# Mutating a minibinder against intraflagellar transport protein 25 homolog

The starting design is a 92-residue minibinder that lays its strands across a loop-rich face of intraflagellar transport protein 25 homolog from Osteoglossocephalai.

Target: MIDAALSSSGTQIVLASSSDENYPPENILNGNTETFWISTGMFPQEVIVRFRSLVKIALVTMHSYNVKTLKIEKNTLNDTLEFEPVAEKEFECTEGHLQTNSFSLPGTGVTHLRFIITAGYDHFVSVHRVTVDGAQE

Starting design: GLEDVSPEAREILEKLIPKIEELGKRAEEKGEEFELKVKDKELNVLFIKKGEDGVPLPVLPIYVRNIDELKENPELVEWVLEQIKKMERKLQ

Predicted complex (target, then binder):
């Protein structure tokens, strides 16, 4: 399995609830944790990623800071407007290092994942990287 | 920028900015990064510290969604001053 979330694999950010020009949401797809998307404004904050093609997900991992609660939803392109919930988790607060949280999501193929941050440990949060292990096509 | 805010709110903010910039100078002396941004009537004061493995860890201790509220909301001004004091203690 390879990381289907990489922008080099054709994955794109198609919606973000906030975007600082210096810390844009595309930073979560570049394969490293040295850059980040920073949320600005009130919770909830969200990003939607679209894969180049259908992915059968095995594992999703988020590397973040100050995120408290995350919901994940999916869409499979049999109708473009409906997302369904697949996970929710409260993250532990960390000090001096990133949070790493993984989600086992075996099941149907998806073309979109929606990440909804509903709470944080600070006024804003950051997401440094999202990885998606899965079989594409 | 500051041109987008009311003159009264700008006057208040201009009294707060030197205090925030002094925090930024102290943070930079400790090897942290500092940004103060006024855009679209928002005030964002961001600090980026390095984590244990060198990874950037952003913190936004001061955020004002609408700077124009500074003129009519003294509790907001007091909140900003309190965040400045909290950061001063952390940077000692």
């Amino acid at each position: 399995m390879i990381d289907a979330a990489l922008s080099s694999s054709g994955t794109q950010i198609v919606l973000a609830s906030s975007s600082d020009e210096n810390y844009p949401p595309e930073n979560i797809l570049n394969g490293n944790t040295e850059t980040f998307w920073i949320s600005t404004g009130m919770f909830p904050q969200e990003v939607i990623v679209r894969f180049r093609s259908l992915v059968k997900i095995a594992l999703v991992t988020m590397h973040s800071y100050n995120v408290k609660t995350l919901k994940i939803e999916k869409n499979t392109l049999n109708d473009t407007l409906e997302f369904e919930p697949v996970a929710e988790k409260e993250f532990e607060c960390t000090e001096g290092h990133l949070q790493t949280n993984s989600f086992s999501l075996p099941g149907t193929g998806v073309t979109h994942l929606r990440f909804i941050i509903t709470a944080g440990y600070d006024h804003f949060v950051s997401v440094h990287r999202v990885t998606v292990d899965g079989a594409q096509e | 920028g500051l041109e987008d805010v009311s003159p009264e709110a700008r006057e208040i903010l201009e009294k707060l900015i030197p205090k925030i910039e002094e925090l930024g100078k102290r943070a930079e002396e400790k090897g942290e990064e500092f940004e103060l941004k006024v855009k679209d009537k928002e005030l964002n004061v961001l600090f980026i510290k390095k984590g244990e493995d060198g990874v950037p860890l952003p913190v936004l201790p001061i955020y004002v969604r609408n700077i124009d509220e500074l003129k009519e909301n003294p509790e907001l001004v007091e909140w900003v001053l309190e965040q400045i004091k909290k950061m001063e203690r952390k940077l000692q």

The binder's third strand sets Pro56 and Pro58 against target Phe36, and Leu57 among target Tyr65, Gly96, His97 and Leu98. From the second strand, Leu46 and Ile48 cover target Tyr23. Salt bridges join binder Lys37 to target Asp20 and binder Lys49 to target Glu95. All structures here are modelled, and every effect on binding is a computed judgement of the interface, not a measurement.

## Histidine at 39, tyrosine at 48

Histidine in place of Lys39, with tyrosine in place of Ile48, is predicted to weaken binding greatly. The histidine gains a hydrogen bond to target Glu21, but the tyrosine loses isoleucine's contact with target Tyr23, and the salt bridge to target Asp20 goes. The ring may be too bulky, though either mutation could be responsible.

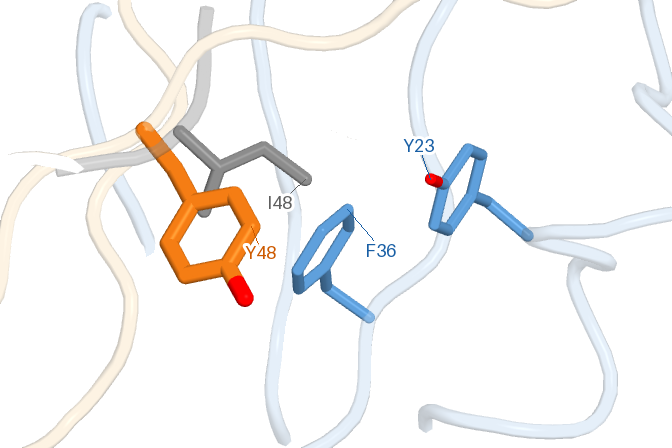
Tyrosine (orange) in place of binder Ile48 (gray), with target Tyr23 and Phe36 (blue). Throughout, dashed lines are the polar contacts of just the one model drawn; the text counts only contacts that most of the models share.

## Arginine at 42

Arginine in place of Glu42 is predicted to strengthen binding, and this candidate becomes the working design. Neither second-strand residue holds a steady target contact. Elsewhere, binder Lys37 pairs with target Glu21 and binder Tyr63 meets target Thr40, while links to target Glu95, Asp122 and Met42 lapse. Positive charge plausibly suits the target's acidic Asp20 and Glu21.

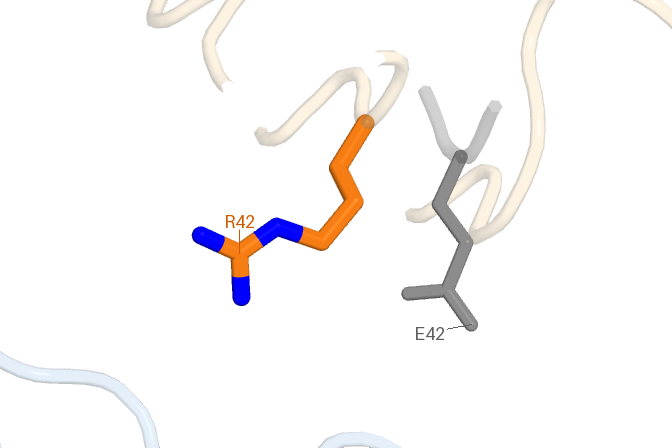
Arginine in place of binder Glu42, with no target residue near enough to draw.

## Glutamine at 56

With glutamine in place of Pro56, predicted binding weakens sharply. The glutamine still lies against target Phe36 but lets go of target Glu34. Proline also restricts the backbone, so it may hold the third strand in a shape that fits.

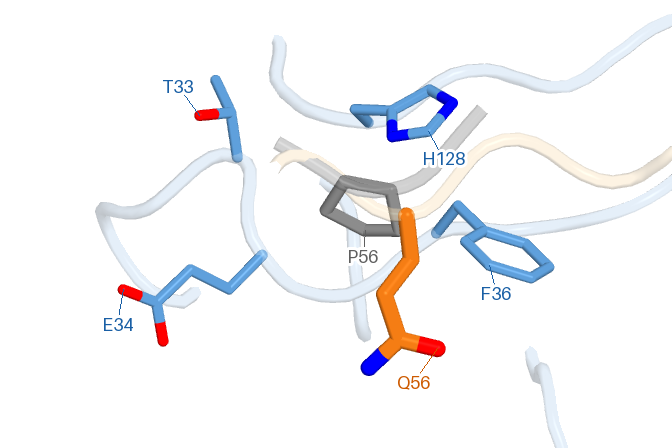
Glutamine in place of binder Pro56, with target Thr33, Glu34, Phe36 and His128.

## Asparagine at 56, serine at 57

Asparagine in place of Pro56 and serine in place of Leu57 are together predicted to weaken binding. These polar side chains only graze target Phe36, Tyr65 and Leu98, where the originals sit snugly. Binder Asp53 picks up hydrogen bonds to the target backbone at Gly96 and Leu98, apparently too little to repay the lost packing.

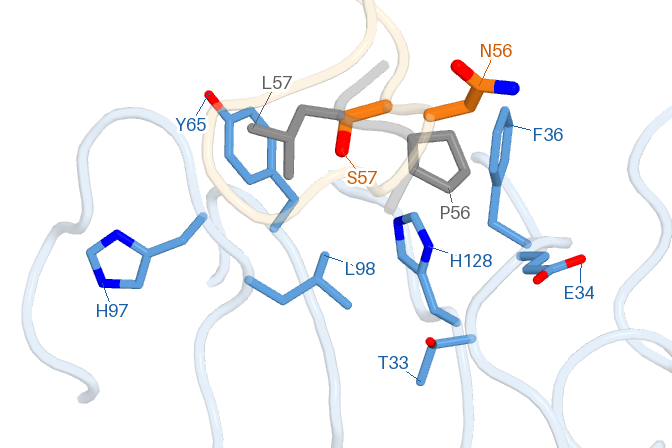
Asparagine and serine in place of binder Pro56 and Leu57, with target residues including Phe36, Tyr65 and Leu98.

## Isoleucine at 44, lysine at 52

This candidate puts isoleucine in place of Asn44 and lysine in place of Glu52, and is predicted to bind far more weakly. Isoleucine cannot make the asparagine's hydrogen bond from the second strand to target Asp20, and binder Lys37 parts from target Glu21. In the loop, the new lysine keeps the backbone hydrogen bond to target Gly96. That points toward position 44, without isolating it.

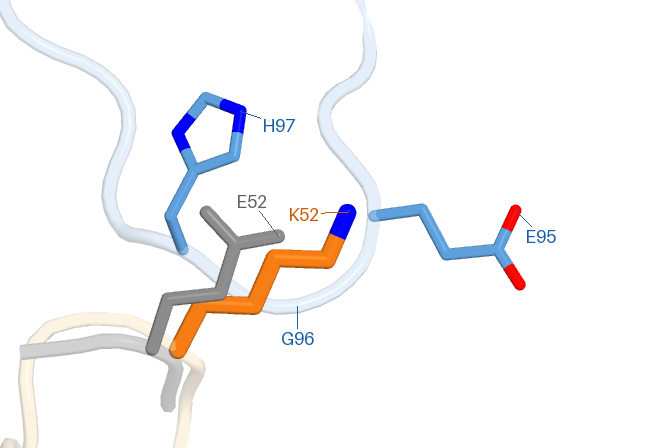
Lysine in place of binder Glu52, beside target Glu95, Gly96 and His97.

## Tyrosine at 57, methionine at 58

Tyrosine in place of Leu57, combined with methionine in place of Pro58, is predicted to weaken binding. The tyrosine keeps target Tyr65 and Gly96 but loses His97 and Leu98. The methionine trades target Ser126 and His128 for Ile38 and Phe124, and binder Pro56 comes off target Phe36. Larger side chains seem to unseat this stretch.

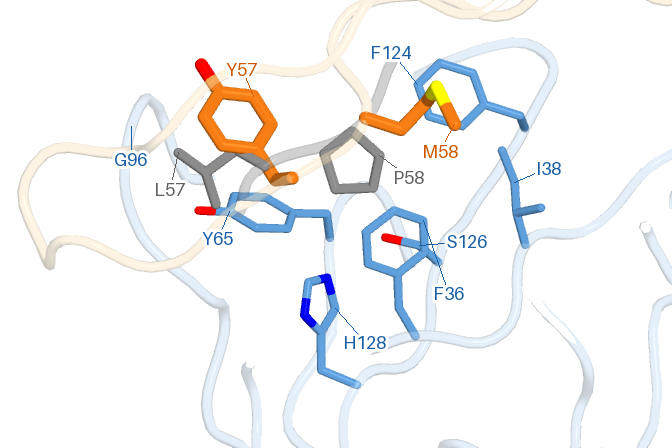
Tyrosine and methionine in place of binder Leu57 and Pro58, with target residues including Phe36, Tyr65 and Phe124.

## Isoleucine at 59

Isoleucine in place of Val59 leaves predicted binding essentially unchanged, and the valine stays. Both only brush target Tyr65, Asn66 and Asp122 from the third strand, so the extra carbon probably buries little. A salt bridge to target Glu95 returns as one to target Glu21 goes.

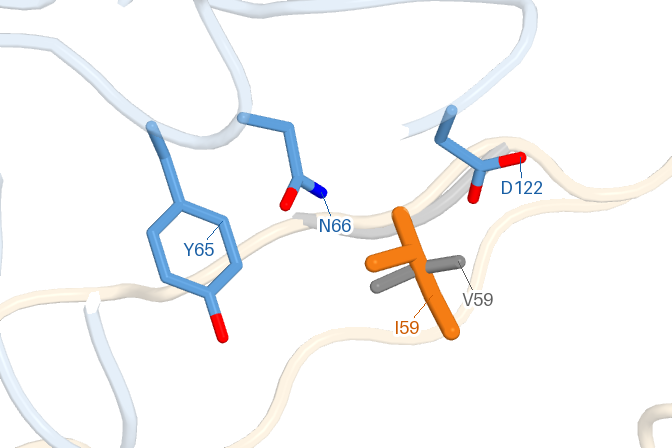
Isoleucine in place of binder Val59, near target Tyr65, Asn66 and Asp122.

## Phenylalanine at 46

Phenylalanine in place of Leu46 is predicted to weaken binding severely. The leucine rests on target Tyr23, whereas the ring also reaches target Asp20 and Ile38. No lost contact explains the result; perhaps a rigid ring crowds the site or shields the aspartate from water.

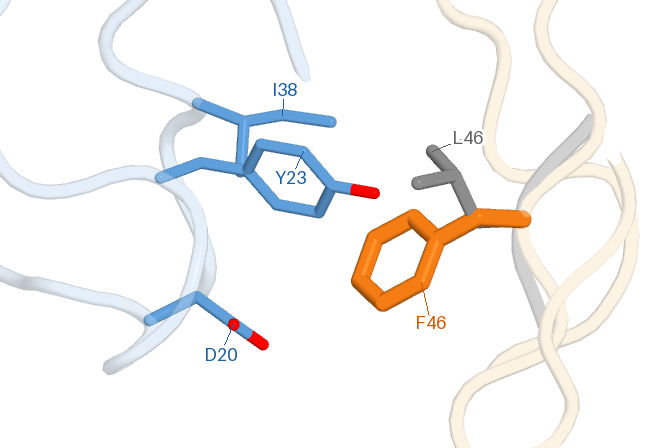
Phenylalanine in place of binder Leu46, with target Asp20, Tyr23 and Ile38.

## Asparagine at 51, threonine at 63

With asparagine in place of Gly51 and threonine in place of Tyr63, much weaker binding is predicted. The asparagine hydrogen-bonds to the backbone of target Gly96, but binder Glu52 loses its own bond there. On the third strand, threonine gives up the tyrosine's packing against target Thr40 and Phe124. Either loss could matter.

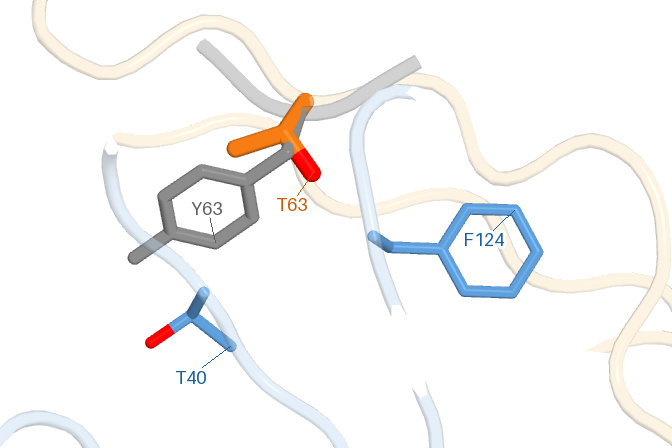
Threonine in place of binder Tyr63, with target Thr40 and Phe124.

## Tryptophan at 35

Tryptophan in place of Glu35 is predicted to weaken binding substantially. The first-strand glutamate skims target Asn22 and Tyr23; the indole skims only the latter, and binder Tyr63 leaves target Thr40. The large ring seems to find no useful surface to cover.

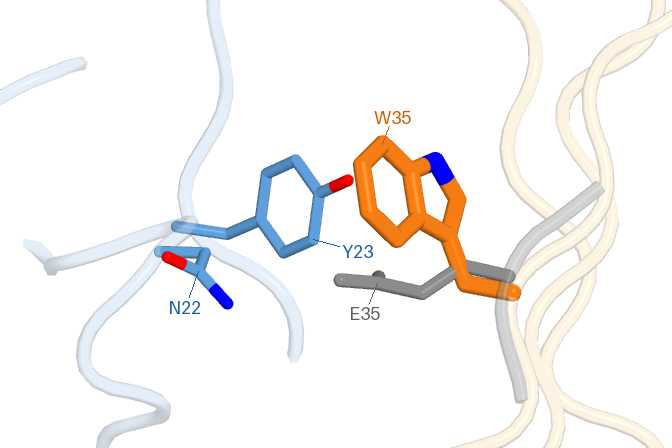
Tryptophan in place of binder Glu35, near target Asn22 and Tyr23.

## Valine at 57, alanine at 63

Valine in place of Leu57 and alanine in place of Tyr63 bring a steep fall in predicted binding. Valine reaches target Tyr65 but no longer the target loop from Gly96 to Leu98, and alanine abandons target Thr40 and Phe124. Both remove packing from the third strand, so the cost may be shared.

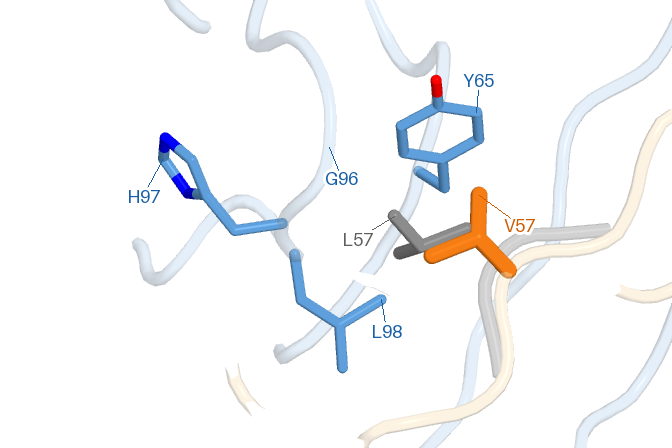
Valine in place of binder Leu57, with target Tyr65, Gly96, His97 and Leu98.

## Valine at 48

Valine in place of Ile48 is predicted to weaken binding. Both lean on target Phe36, so the effect looks indirect. Despite some gains elsewhere, binder Lys39, Tyr63 and Trp79 lose target Glu21, Thr40 and His123 respectively, and binder Glu35 approaches the like-charged target Asp20. The smaller side chain may let the sheet settle differently.

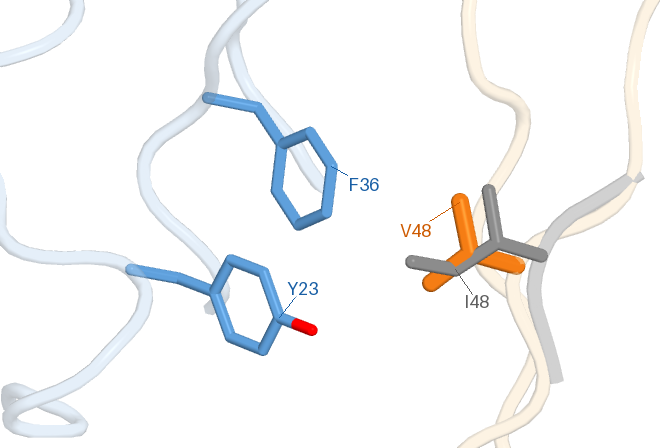
Valine in place of binder Ile48, with target Tyr23 and Phe36.

## Isoleucine at 35

With isoleucine in place of Glu35, predicted binding weakens greatly. Like tryptophan, it loses the glancing contact with target Asn22 and only grazes target Tyr23. So small a shift hardly explains the outcome, but the two hydrophobic replacements together suggest a preference for a polar residue.

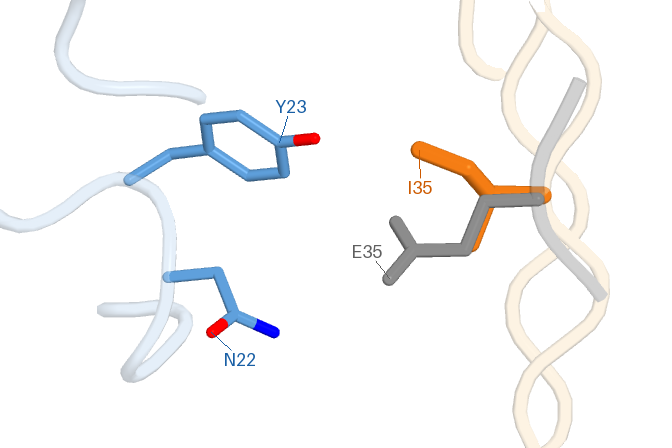
Isoleucine in place of binder Glu35, near target Asn22 and Tyr23.

## Glutamine at 52

Glutamine in place of Glu52 is predicted to weaken binding. The backbone hydrogen bond to target Gly96 survives and the glutamine adds packing against target His97, so the contacts offer no explanation. The negative charge may matter, in which case the earlier lysine here could also have carried a cost.

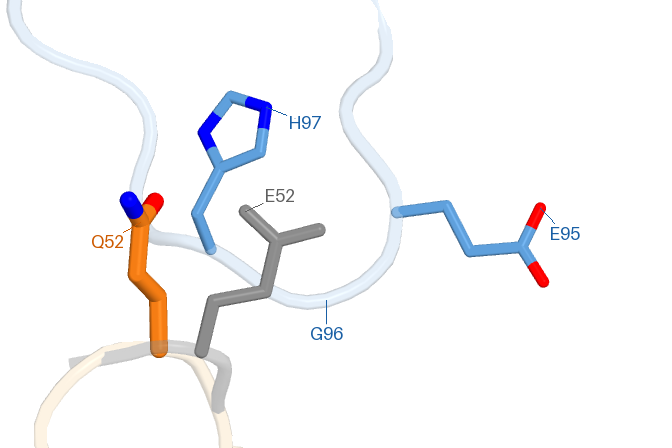
Glutamine in place of binder Glu52, beside target Glu95, Gly96 and His97.

## Asparagine at 4, alanine at 61

Asparagine in place of Asp4, with alanine in place of Pro61, is predicted to strengthen binding, and both join Arg42 in the working design. Binder position 4, in a loop, has no lasting target contact either way. Nor does the proline, but alanine sits against target Phe124 and hydrogen-bonds through its backbone to target His123. Restoring the amide hydrogen that proline lacks is a likely explanation, though alanine is not tested alone.

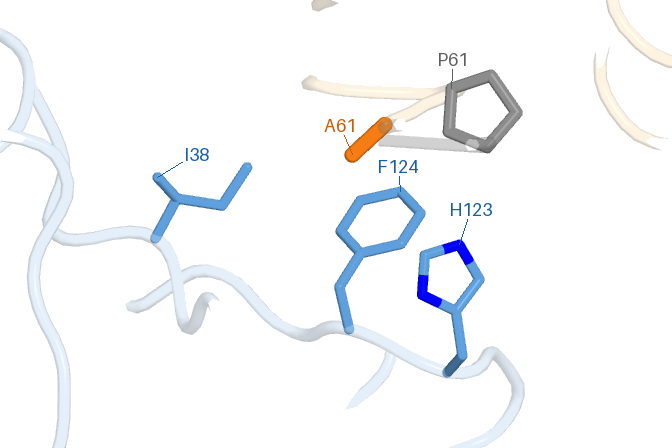
Alanine in place of binder Pro61, with target Ile38, His123 and Phe124.

## Alanine at 86

Alanine in place of Lys86 makes no appreciable difference to predicted binding, and the lysine is kept. The mutation removes a salt bridge from the third helix to target Asp122. That pair may earn little more than it costs to draw the charges out of water.

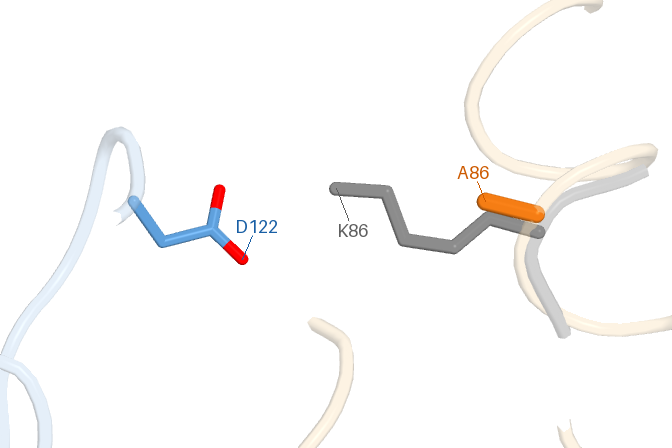
Alanine in place of binder Lys86, with target Asp122.

## Arginine at 37, asparagine at 65

Arginine in place of Lys37 and asparagine in place of Arg65 are predicted to strengthen binding, and both are carried forward. Where the lysine pairs with target Glu21, arginine's broad guanidinium group bridges target Asp20 and Glu21, and the side chain lies against target Asn22. The loop asparagine hydrogen-bonds to the backbone of target Thr40, whereas its predecessor has no steady partner. Both mutations may contribute.

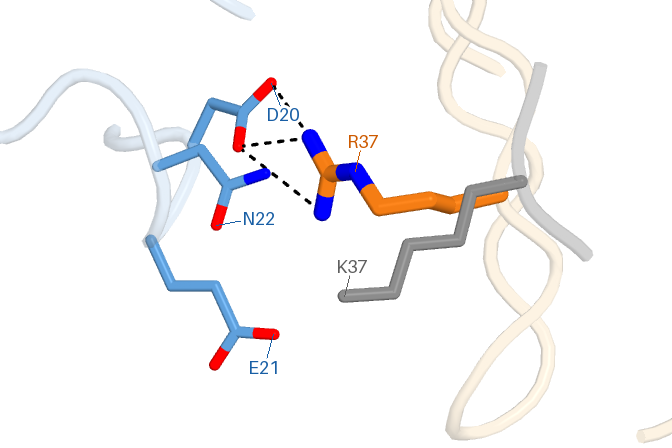
Arginine in place of binder Lys37, with target Asp20, Glu21 and Asn22.

## The final design and what the target wants

The best design carries Asn4, Arg37, Arg42, Ala61 and Asn65. It is predicted to bind far more strongly than the starting design, with a confidently modelled interface.

Final design: GLENVSPEAREILEKLIPKIEELGKRAEEKGEEFELRVKDKRLNVLFIKKGEDGVPLPVLAIYVNNIDELKENPELVEWVLEQIKKMERKLQ

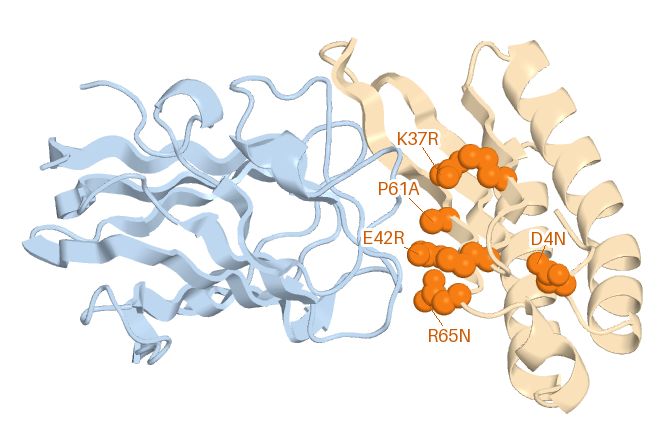
The final complex, with the target pale blue, the binder pale orange and side chains that differ from the start as orange spheres.

The predictions favor a closely fitted, nonpolar centre. Binder Leu46 and Ile48 cover target Tyr23 and Phe36, Pro56 and Pro58 flank that same phenylalanine, and binder Leu57 spans target Tyr65 and the Gly96 to Leu98 loop. Every candidate that alters these five binder positions, whether with larger, smaller or more polar residues, has weaker predicted binding, although several carry a second mutation.

Around the target's acidic Asp20 and Glu21, they favor positive charge and hydrogen-bond donors: binder Arg37, Lys39 and Arg42, the last reaching the backbone of target Ser19 in the final model. Along the third strand and the loop beyond, the preferred combination is a small residue with a free backbone amide at 61 facing target His123 and Phe124, then tyrosine at 63 and asparagine at 65 facing target Thr40.

The predictions also favor keeping binder Glu52, and binder Glu35, which ends up hydrogen-bonded to target Tyr23. They argue against hydrophobic residues at 35, aromatic rings in the aliphatic centre, and judging a mutation simply by the contacts it adds.